The target, a flavin reductase from Eubacteriales: MDLKRLGQISDSFNLQMPKGVFLSARDEDKDNVMTIGWGSIGVMWGKPVLTVVVRYSRYTAELLKNSDVFTVSVPKAGDMKEELRICGKVSGRDMDKFEKAGLTKAQGRTVNAPVILGCETQFECKILYRQSMEPNLLDGEIDKRHYTDHDYHVFYIGEIVDCY

The starting minibinder: MKIIYFRFGRYLVKAMIVRFPGKDKDTVLYPVYTTVFDERGRIVHAFTLEIFVPEEKFEEVMNKLLYERLLEFVRRYDR

In silico complex, binder last:
Amino acid sequence: MDLKRLGQISDSFNLQMPKGVFLSARDEDKDNVMTIGWGSIGVMWGKPVLTVVVRYSRYTAELLKNSDVFTVSVPKAGDMKEELRICGKVSGRDMDKFEKAGLTKAQGRTVNAPVILGCETQFECKILYRQSMEPNLLDGEIDKRHYTDHDYHVFYIGEIVDCY
Amino acid sequence: MKIIYFRFGRYLVKAMIVRFPGKDKDTVLYPVYTTVFDERGRIVHAFTLEIFVPEEKFEEVMNKLLYERLLEFVRRYDR
């Protein structure tokens, strides 16, 4: 993915992210999807990257412990609101979220993880770096607002190896 | 949540232990958020152990992993 393409898609990505996008991961024959509302797109190490965050309590964090890839599927503006709601609230540990939310998955064309059919943009990512969010390094107001339950996120920075 | 403090050489170590119970399995997730302070109270290192074990094995595994990670830090930082 070149930097011109990155610039062309960054505005739509940033506008949709706070409304929800789908993060998917796979560990062998287990996969899952979850809704995320926090992340960033940019350049790190001279590569186009996506940063996503996943709380330790989420089933996707368990899958990402043993995988080096993930996908982000971006719905069209205003689309898939119910699907985003379901994938943000229920646990894939106990059920198939793709079926529960009525999502159609396909195999990623570049990485071994599912993508969500019907979304406007697919990002297939190879993890370059992962970092537990360290509480004593976190801004105090952010800690108070978002982490009273001590369920901190892990950062995953992935190279965008495919985008369509 | 449980916080423990201990010394490792000249460093003070703070470990914050959080527990997410597993409903359907023998294992429990324990992130252990670890911060290392120098003699002047400055943060000089931080890391998280991600421990997935049965509850009865947690303390043994945590102690081993803390020792290994702190030893690696001291070898690199004290140079």

The binder lays its strands and nearby loops across the target's Tyr56, the stretch from Ser132 to Leu137, and the loop holding His150 to Tyr152. Below, residues numbered 52 or lower are the binder's, and the rest are the target's. All structures and binding effects here come from prediction, not measurement. Each candidate is built on and compared with the current lead, initially the starting design.

What happens with glutamine in place of Tyr33 and leucine in place of Glu50? Tyr33 rests against the target's Tyr56, Pro135 and Tyr152, while Glu50 hydrogen-bonds to Tyr56 and forms a salt bridge with Lys65. The candidate is predicted to bind more weakly. No reliable pose emerges, and losing either the ring or the charge could be responsible.

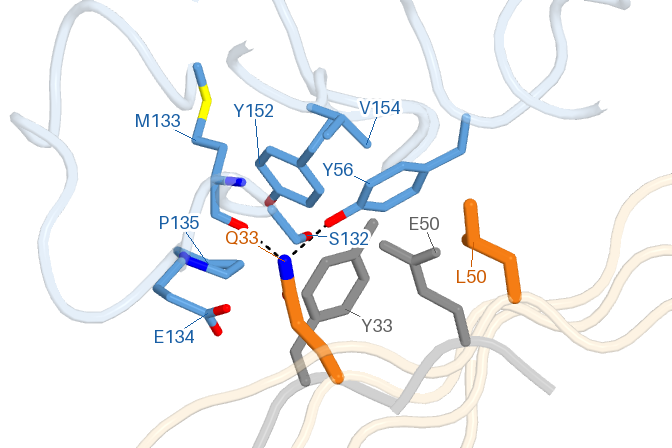
Gln33 and Leu50 near target Tyr56, Pro135 and Tyr152, with old side chains gray, new ones orange and target residues blue. These views use one predicted model apiece and draw its polar contacts as dashes; the text goes by what most predictions agree on, which may be fewer bonds.

How does a candidate fare with tyrosine in place of Asp24, phenylalanine in place of Tyr33, arginine in place of Ala46 and tyrosine in place of Thr48? Asp24 has no steady contact, Tyr33 meets two tyrosines and a proline, Ala46 touches Glu134, and Thr48 hydrogen-bonds to Ser132 and Glu134. It is inferior by the score. Its placement is uncertain, perhaps because bulky residues crowd the fourth strand's close approach to the target.

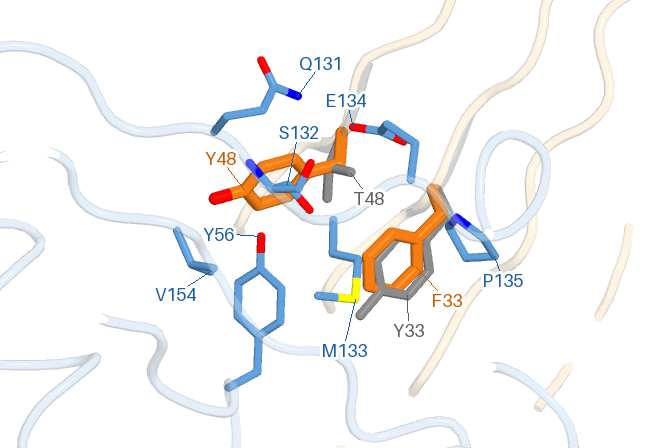
Phe33 and Tyr48 laid onto the earlier pose, near target Tyr56, Ser132 and Glu134.

What about isoleucine in place of Val18, which touches the target's His150, and glutamine in place of Tyr33, which lies against Tyr56, Pro135 and Tyr152? The pair is expected to hurt, and the model cannot settle on a pose. Gln33 appears in both this and the first candidate, which casts suspicion on it without isolating it.

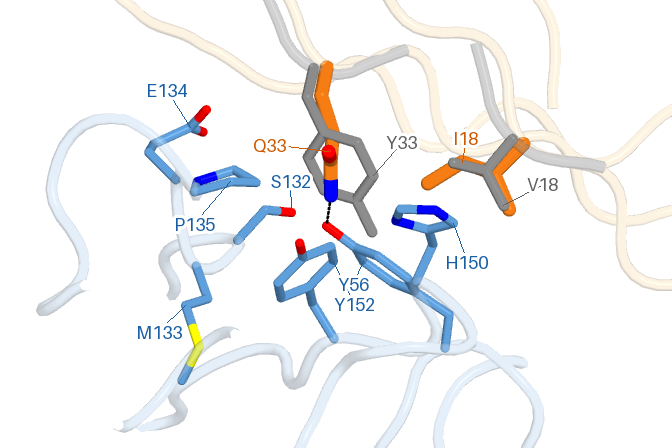
Gln33 and Ile18 near target Tyr56, Pro135 and His150.

What is the effect of phenylalanine in place of Ile43, a loop residue lying against the target's Asn136 and Leu137? This substitution is expected to reduce affinity. There is no dependable pose to inspect, but a rigid ring may fit this spot less well than a branched aliphatic chain.

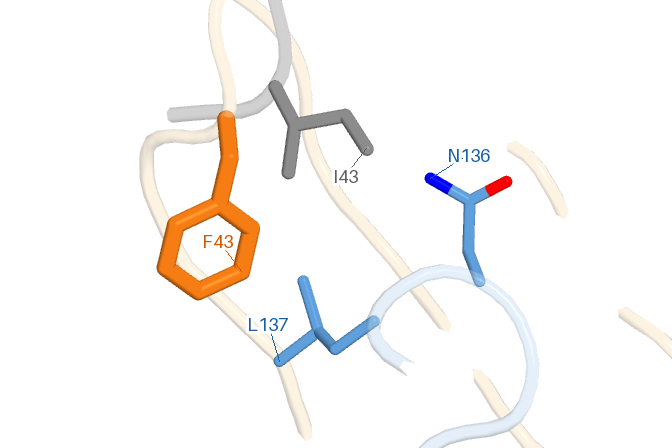
Phe43 beside target Asn136 and Leu137.

How does tyrosine do in place of Glu50, the partner of the target's Tyr56 and Lys65? Binding is predicted to be weaker, with the pose unresolved. Tyrosine can hydrogen-bond but cannot supply a salt bridge, a plausible cost beside a lysine.

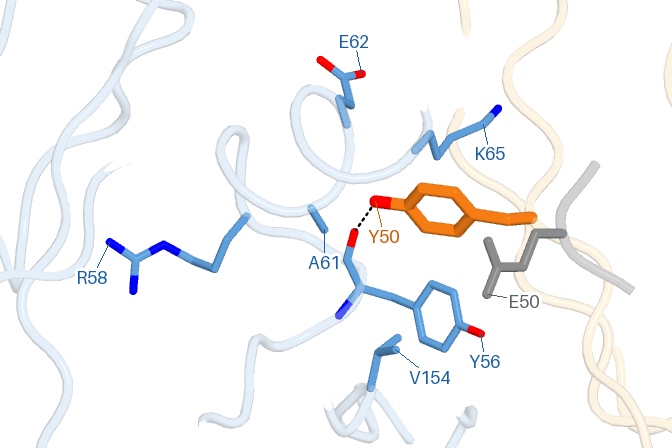
Tyr50 near target Tyr56, Glu62 and Lys65.

What follows from lysine in place of Pro21, which has no steady contact, and histidine in place of Tyr33, which touches Tyr56, Pro135 and Tyr152? The candidate is predicted to bind far more tightly and becomes the current lead. His33 still meets Tyr56 and Pro135, Lys21 grazes Arg93, and the binder's Lys23 gains contact with Tyr59. A smaller polar ring may sit more comfortably, or removing proline may let the loop adjust.

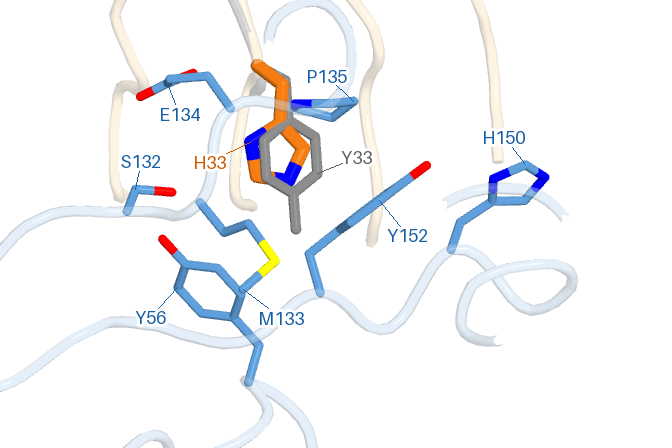
His33 near target Tyr56, Glu134 and Pro135.

What does glutamine do in place of Lys14, which only brushes the target's Asn136? It is expected to enhance affinity and is carried forward. Gln14 hydrogen-bonds to Asn136, as two amides readily can. That probably outweighs the loss of Lys23's backbone hydrogen bond to Glu62 and Ala46's contact with Leu137.

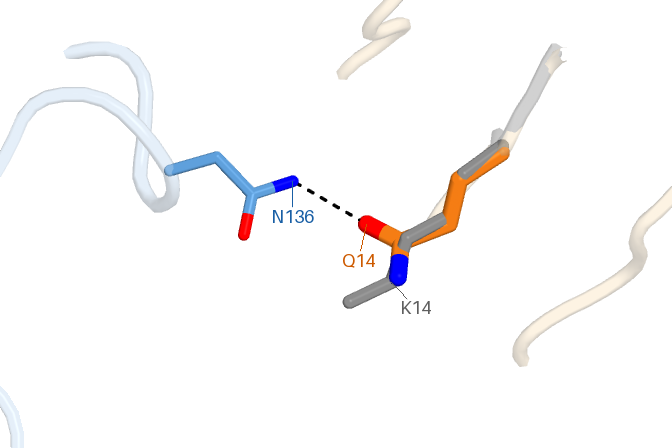
Gln14 beside target Asn136.

Where does a candidate land with leucine in place of Met16, tyrosine in place of Phe20, valine in place of Pro31 and arginine in place of His33? Met16 touches Pro135, Phe20 covers Tyr56, Ser57 and Asp151, Pro31 meets Tyr56, and His33 contacts Tyr56, Pro135 and Tyr152. It is far inferior by the score and has no trustworthy pose. Reshaping so much of the packing around Tyr56 and Pro135 may spoil the fit.

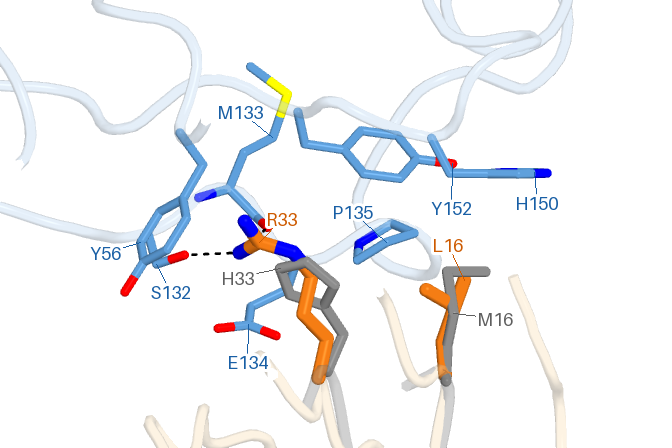
Arg33 and Leu16 near target Tyr56, Pro135 and Tyr152.

What comes of glutamate in place of each of Ile3, Arg7 and Arg42, with aspartate in place of Phe52? None of these has a steady target contact. The set is superior by the score, giving a new lead. Asp52 just reaches Lys65 and the glutamates make no lasting contact, so contacts explain little. A more negative binder may suit the target's nearby basic residues.

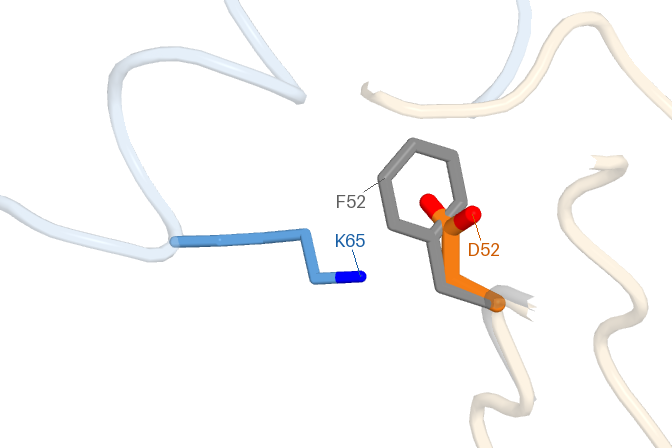
Asp52 near target Lys65.

What about isoleucine in place of both Phe20 and Leu29, histidine in place of Lys23 and arginine in place of Ala46? Phe20 lies on Tyr56, Ser57 and Asp151, Leu29 skims Tyr56 and Lys65, Lys23 meets Glu62, and Ala46 touches Glu134 and, in this lead, Leu137. Predicted binding is much weaker, and no clear pose forms. The missing ring at 20 or crowding at 46 could contribute.

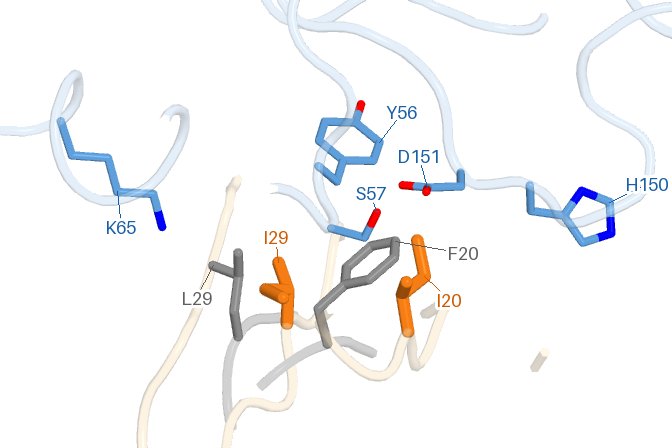
Ile20 and Ile29 near target Tyr56, Ser57, Lys65 and Asp151.

How does the binder respond to methionine in place of Phe20, isoleucine in place of Lys23, leucine in place of Pro31 and threonine in place of Glu50? Phe20, Pro31 and Glu50 all touch Tyr56, Lys23 touches Glu62, and Glu50 now has its salt bridge with Arg130. The set is expected to hurt greatly. Ile23 and Leu31 keep their partners, but Met20 retains only Asp151, Thr50 loses the salt bridge and hydrogen bond, and Thr48 lets go of Ser132. These losses likely outweigh new packing by His33 and Thr48.

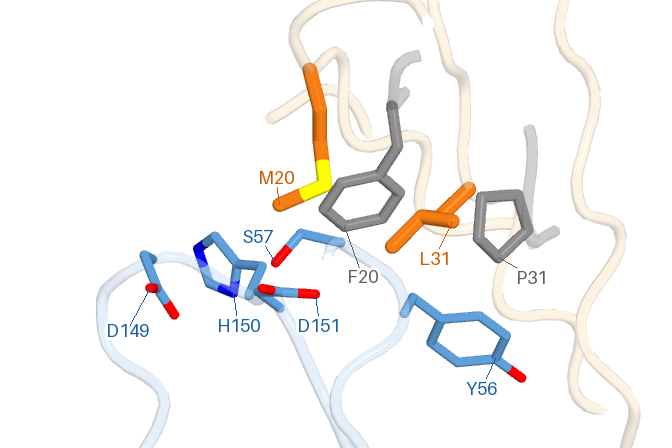
Met20 and Leu31 near target Tyr56, Ser57 and Asp151.

What results from threonine in place of Lys23, leucine in place of Ile43 and asparagine in place of both Phe37 and Phe47? Lys23 contacts Glu62 and Ile43 contacts Asn136 and Leu137, while the phenylalanines graze Asn136 and Glu134, respectively. Affinity is expected to fall sharply. Thr23 makes only glancing contacts, Asn37 and Leu43 make no steady ones, and the hydrogen bonds from Gln14 and Thr35 to Asn136 and from Thr48 to Ser132 vanish. Despite gains by Leu29 and Glu50, the Asn136 end of the interface seems to loosen.

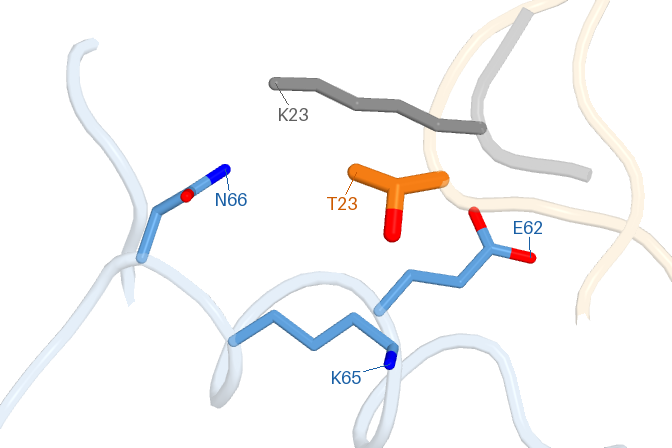
Thr23 near target Glu62, Lys65 and Asn66.

What happens with phenylalanine in place of Gln14, which hydrogen-bonds to Asn136, and lysine in place of Glu50, which pairs with Tyr56 and Arg130? The candidate is predicted to bind far more weakly, without a credible pose. Phenylalanine cannot replace the amide's hydrogen bond, and lysine may be repelled by Arg130 and Lys65.

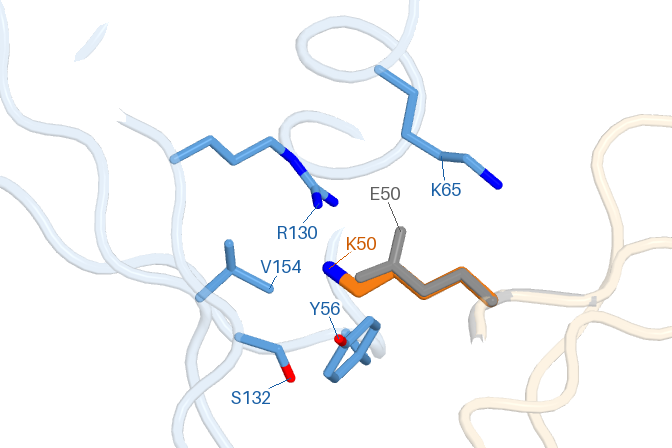
Lys50 laid onto the earlier pose, near target Tyr56, Lys65 and Arg130.

What is the result of lysine in place of Gln14 and proline in place of Lys21, both starting residues restored? Gln14 bonds to Asn136, and Lys21 lightly touches Arg93. The reversal is inferior by the score. Lys14 merely brushes Asn136 and Pro21 has no steady contact. This agrees with the earlier gain from Gln14, though position 21 may also matter.

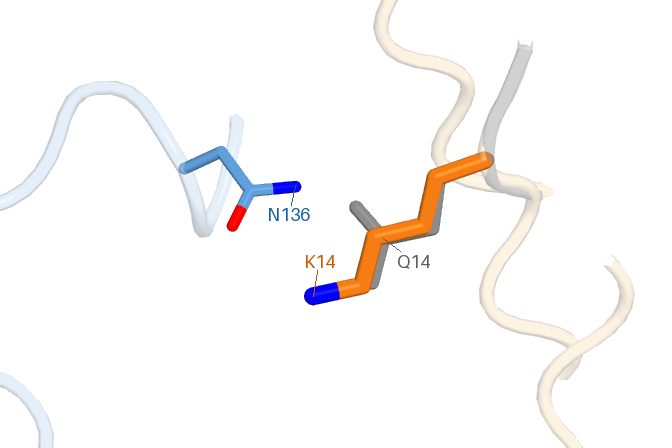
Lys14 beside target Asn136.

How about methionine in place of Phe20, which covers Tyr56, Ser57 and Asp151, and glutamate in place of Asp52, which grazes Lys65? The pair is expected to reduce affinity greatly. Yet Met20 keeps all three partners and Glu52 forms a salt bridge with Lys65, so the contacts do not explain the drop. A flexible chain may be a poor stand-in for a flat ring.

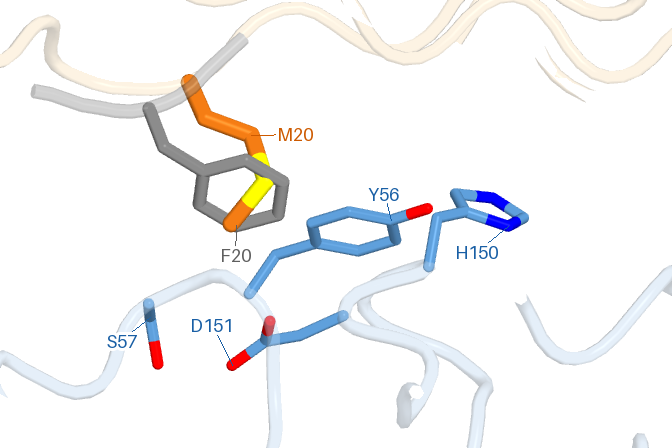
Met20 near target Tyr56, Ser57 and Asp151.

What does leucine do in place of Met1, which rests on the target's His150? It is expected to hurt. Leu1 touches the same histidine, leaving the cause unclear, although methionine's unbranched chain may adapt better to the ring.

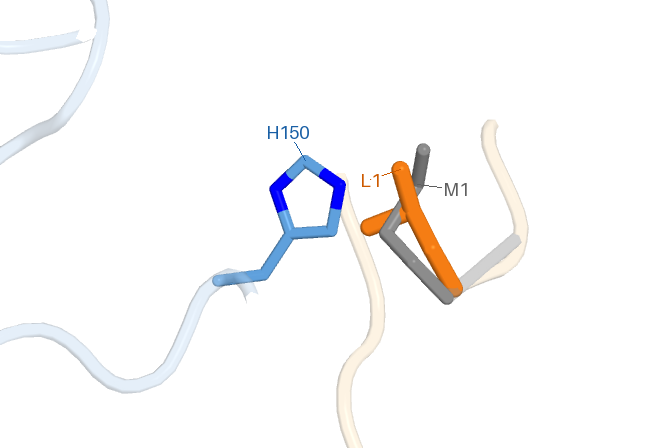
Leu1 beside target His150.

How does tryptophan fare in place of Glu50, with its hydrogen bond to Tyr56 and salt bridge to Arg130? It is predicted to bind much more weakly. Trp50 contacts Tyr56 and Val154 and hydrogen-bonds to Ser132, and Met16 and His33 also gain contacts. However, the salt bridge is gone, and Thr48 loses its hydrogen bond to Ser132 and its backbone bond to Glu134. Added packing apparently cannot replace this polar network.

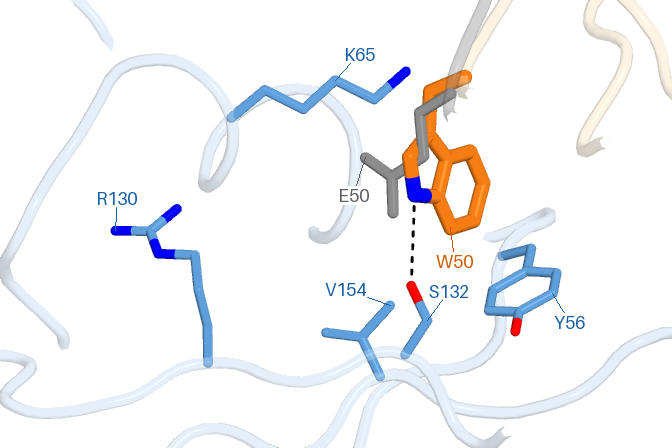
Trp50 near target Tyr56, Arg130, Ser132 and Val154.

What comes of phenylalanine in place of Met1, leucine in place of Phe20, threonine in place of Lys23 and aspartate in place of Glu50? Met1 touches His150, Phe20 spans Tyr56, Ser57 and Asp151, Lys23 meets Glu62, and Glu50 engages Tyr56 and Arg130. The candidate is inferior by the score. Phe1 and Thr23 keep their partners, but Leu20 and Asp50 hold only Tyr56. Aspartate has glutamate's charge yet may be too short to reach Arg130.

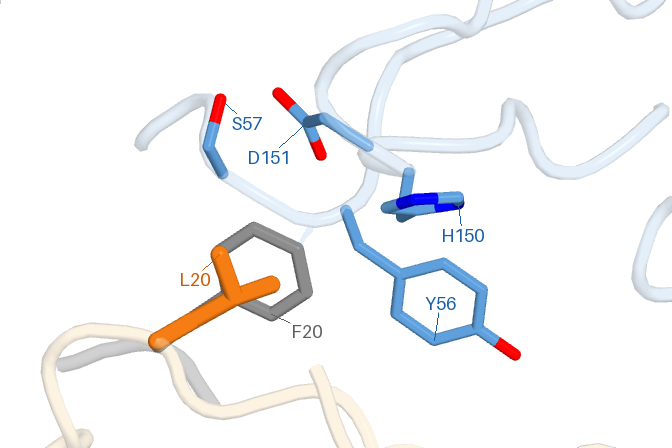
Leu20 near target Tyr56, Ser57 and Asp151.

The best design overall carries Glu3, Glu7, Gln14, Lys21, His33, Glu42 and Asp52. It has a confidently modelled interface and is predicted to bind far more tightly than the start.

Its sequence: MKEIYFEFGRYLVQAMIVRFKGKDKDTVLYPVHTTVFDERGEIVHAFTLEIDVPEEKFEEVMNKLLYERLLEFVRRYDR

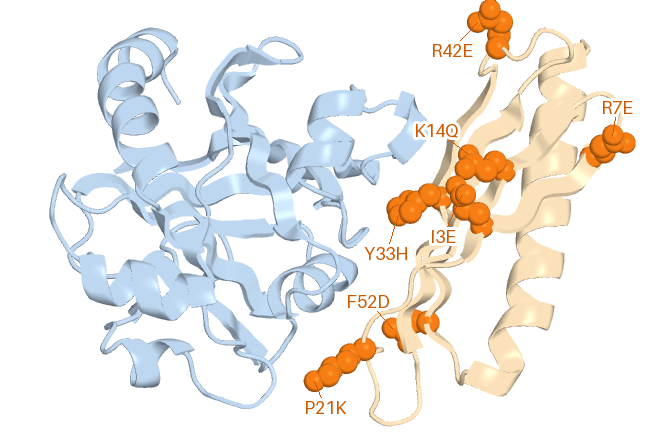
The final complex, with the target pale blue, the binder pale orange and side chains that differ from the start as orange spheres.

For this target, the predictions favor surrounding Tyr56 with the binder's aromatic Phe20, compact Pro31 and His33, and a full-length glutamate at 50 that also reaches Arg130. His33 arrived with Lys21, so they share the credit. The target's Asn136 suits hydrogen-bonding partners, Gln14 and Thr35, with the branched Ile43 alongside. Small residues, Ala46 and Thr48, lie close to Glu134, and Thr48 hydrogen-bonds to both it and Ser132. Met1 and Val18 cover His150, Met16 rests on Pro135, and Lys23 meets Glu62. Acidic residues at the periphery are favored as a group.

The predictions argue against aromatic residues at 43 or 50 and leucine at 1, each tested alone. Replacing Phe20, enlarging Ala46 or Thr48, and putting glutamine or arginine at 33 also look unfavorable, though that evidence comes only from combined substitutions.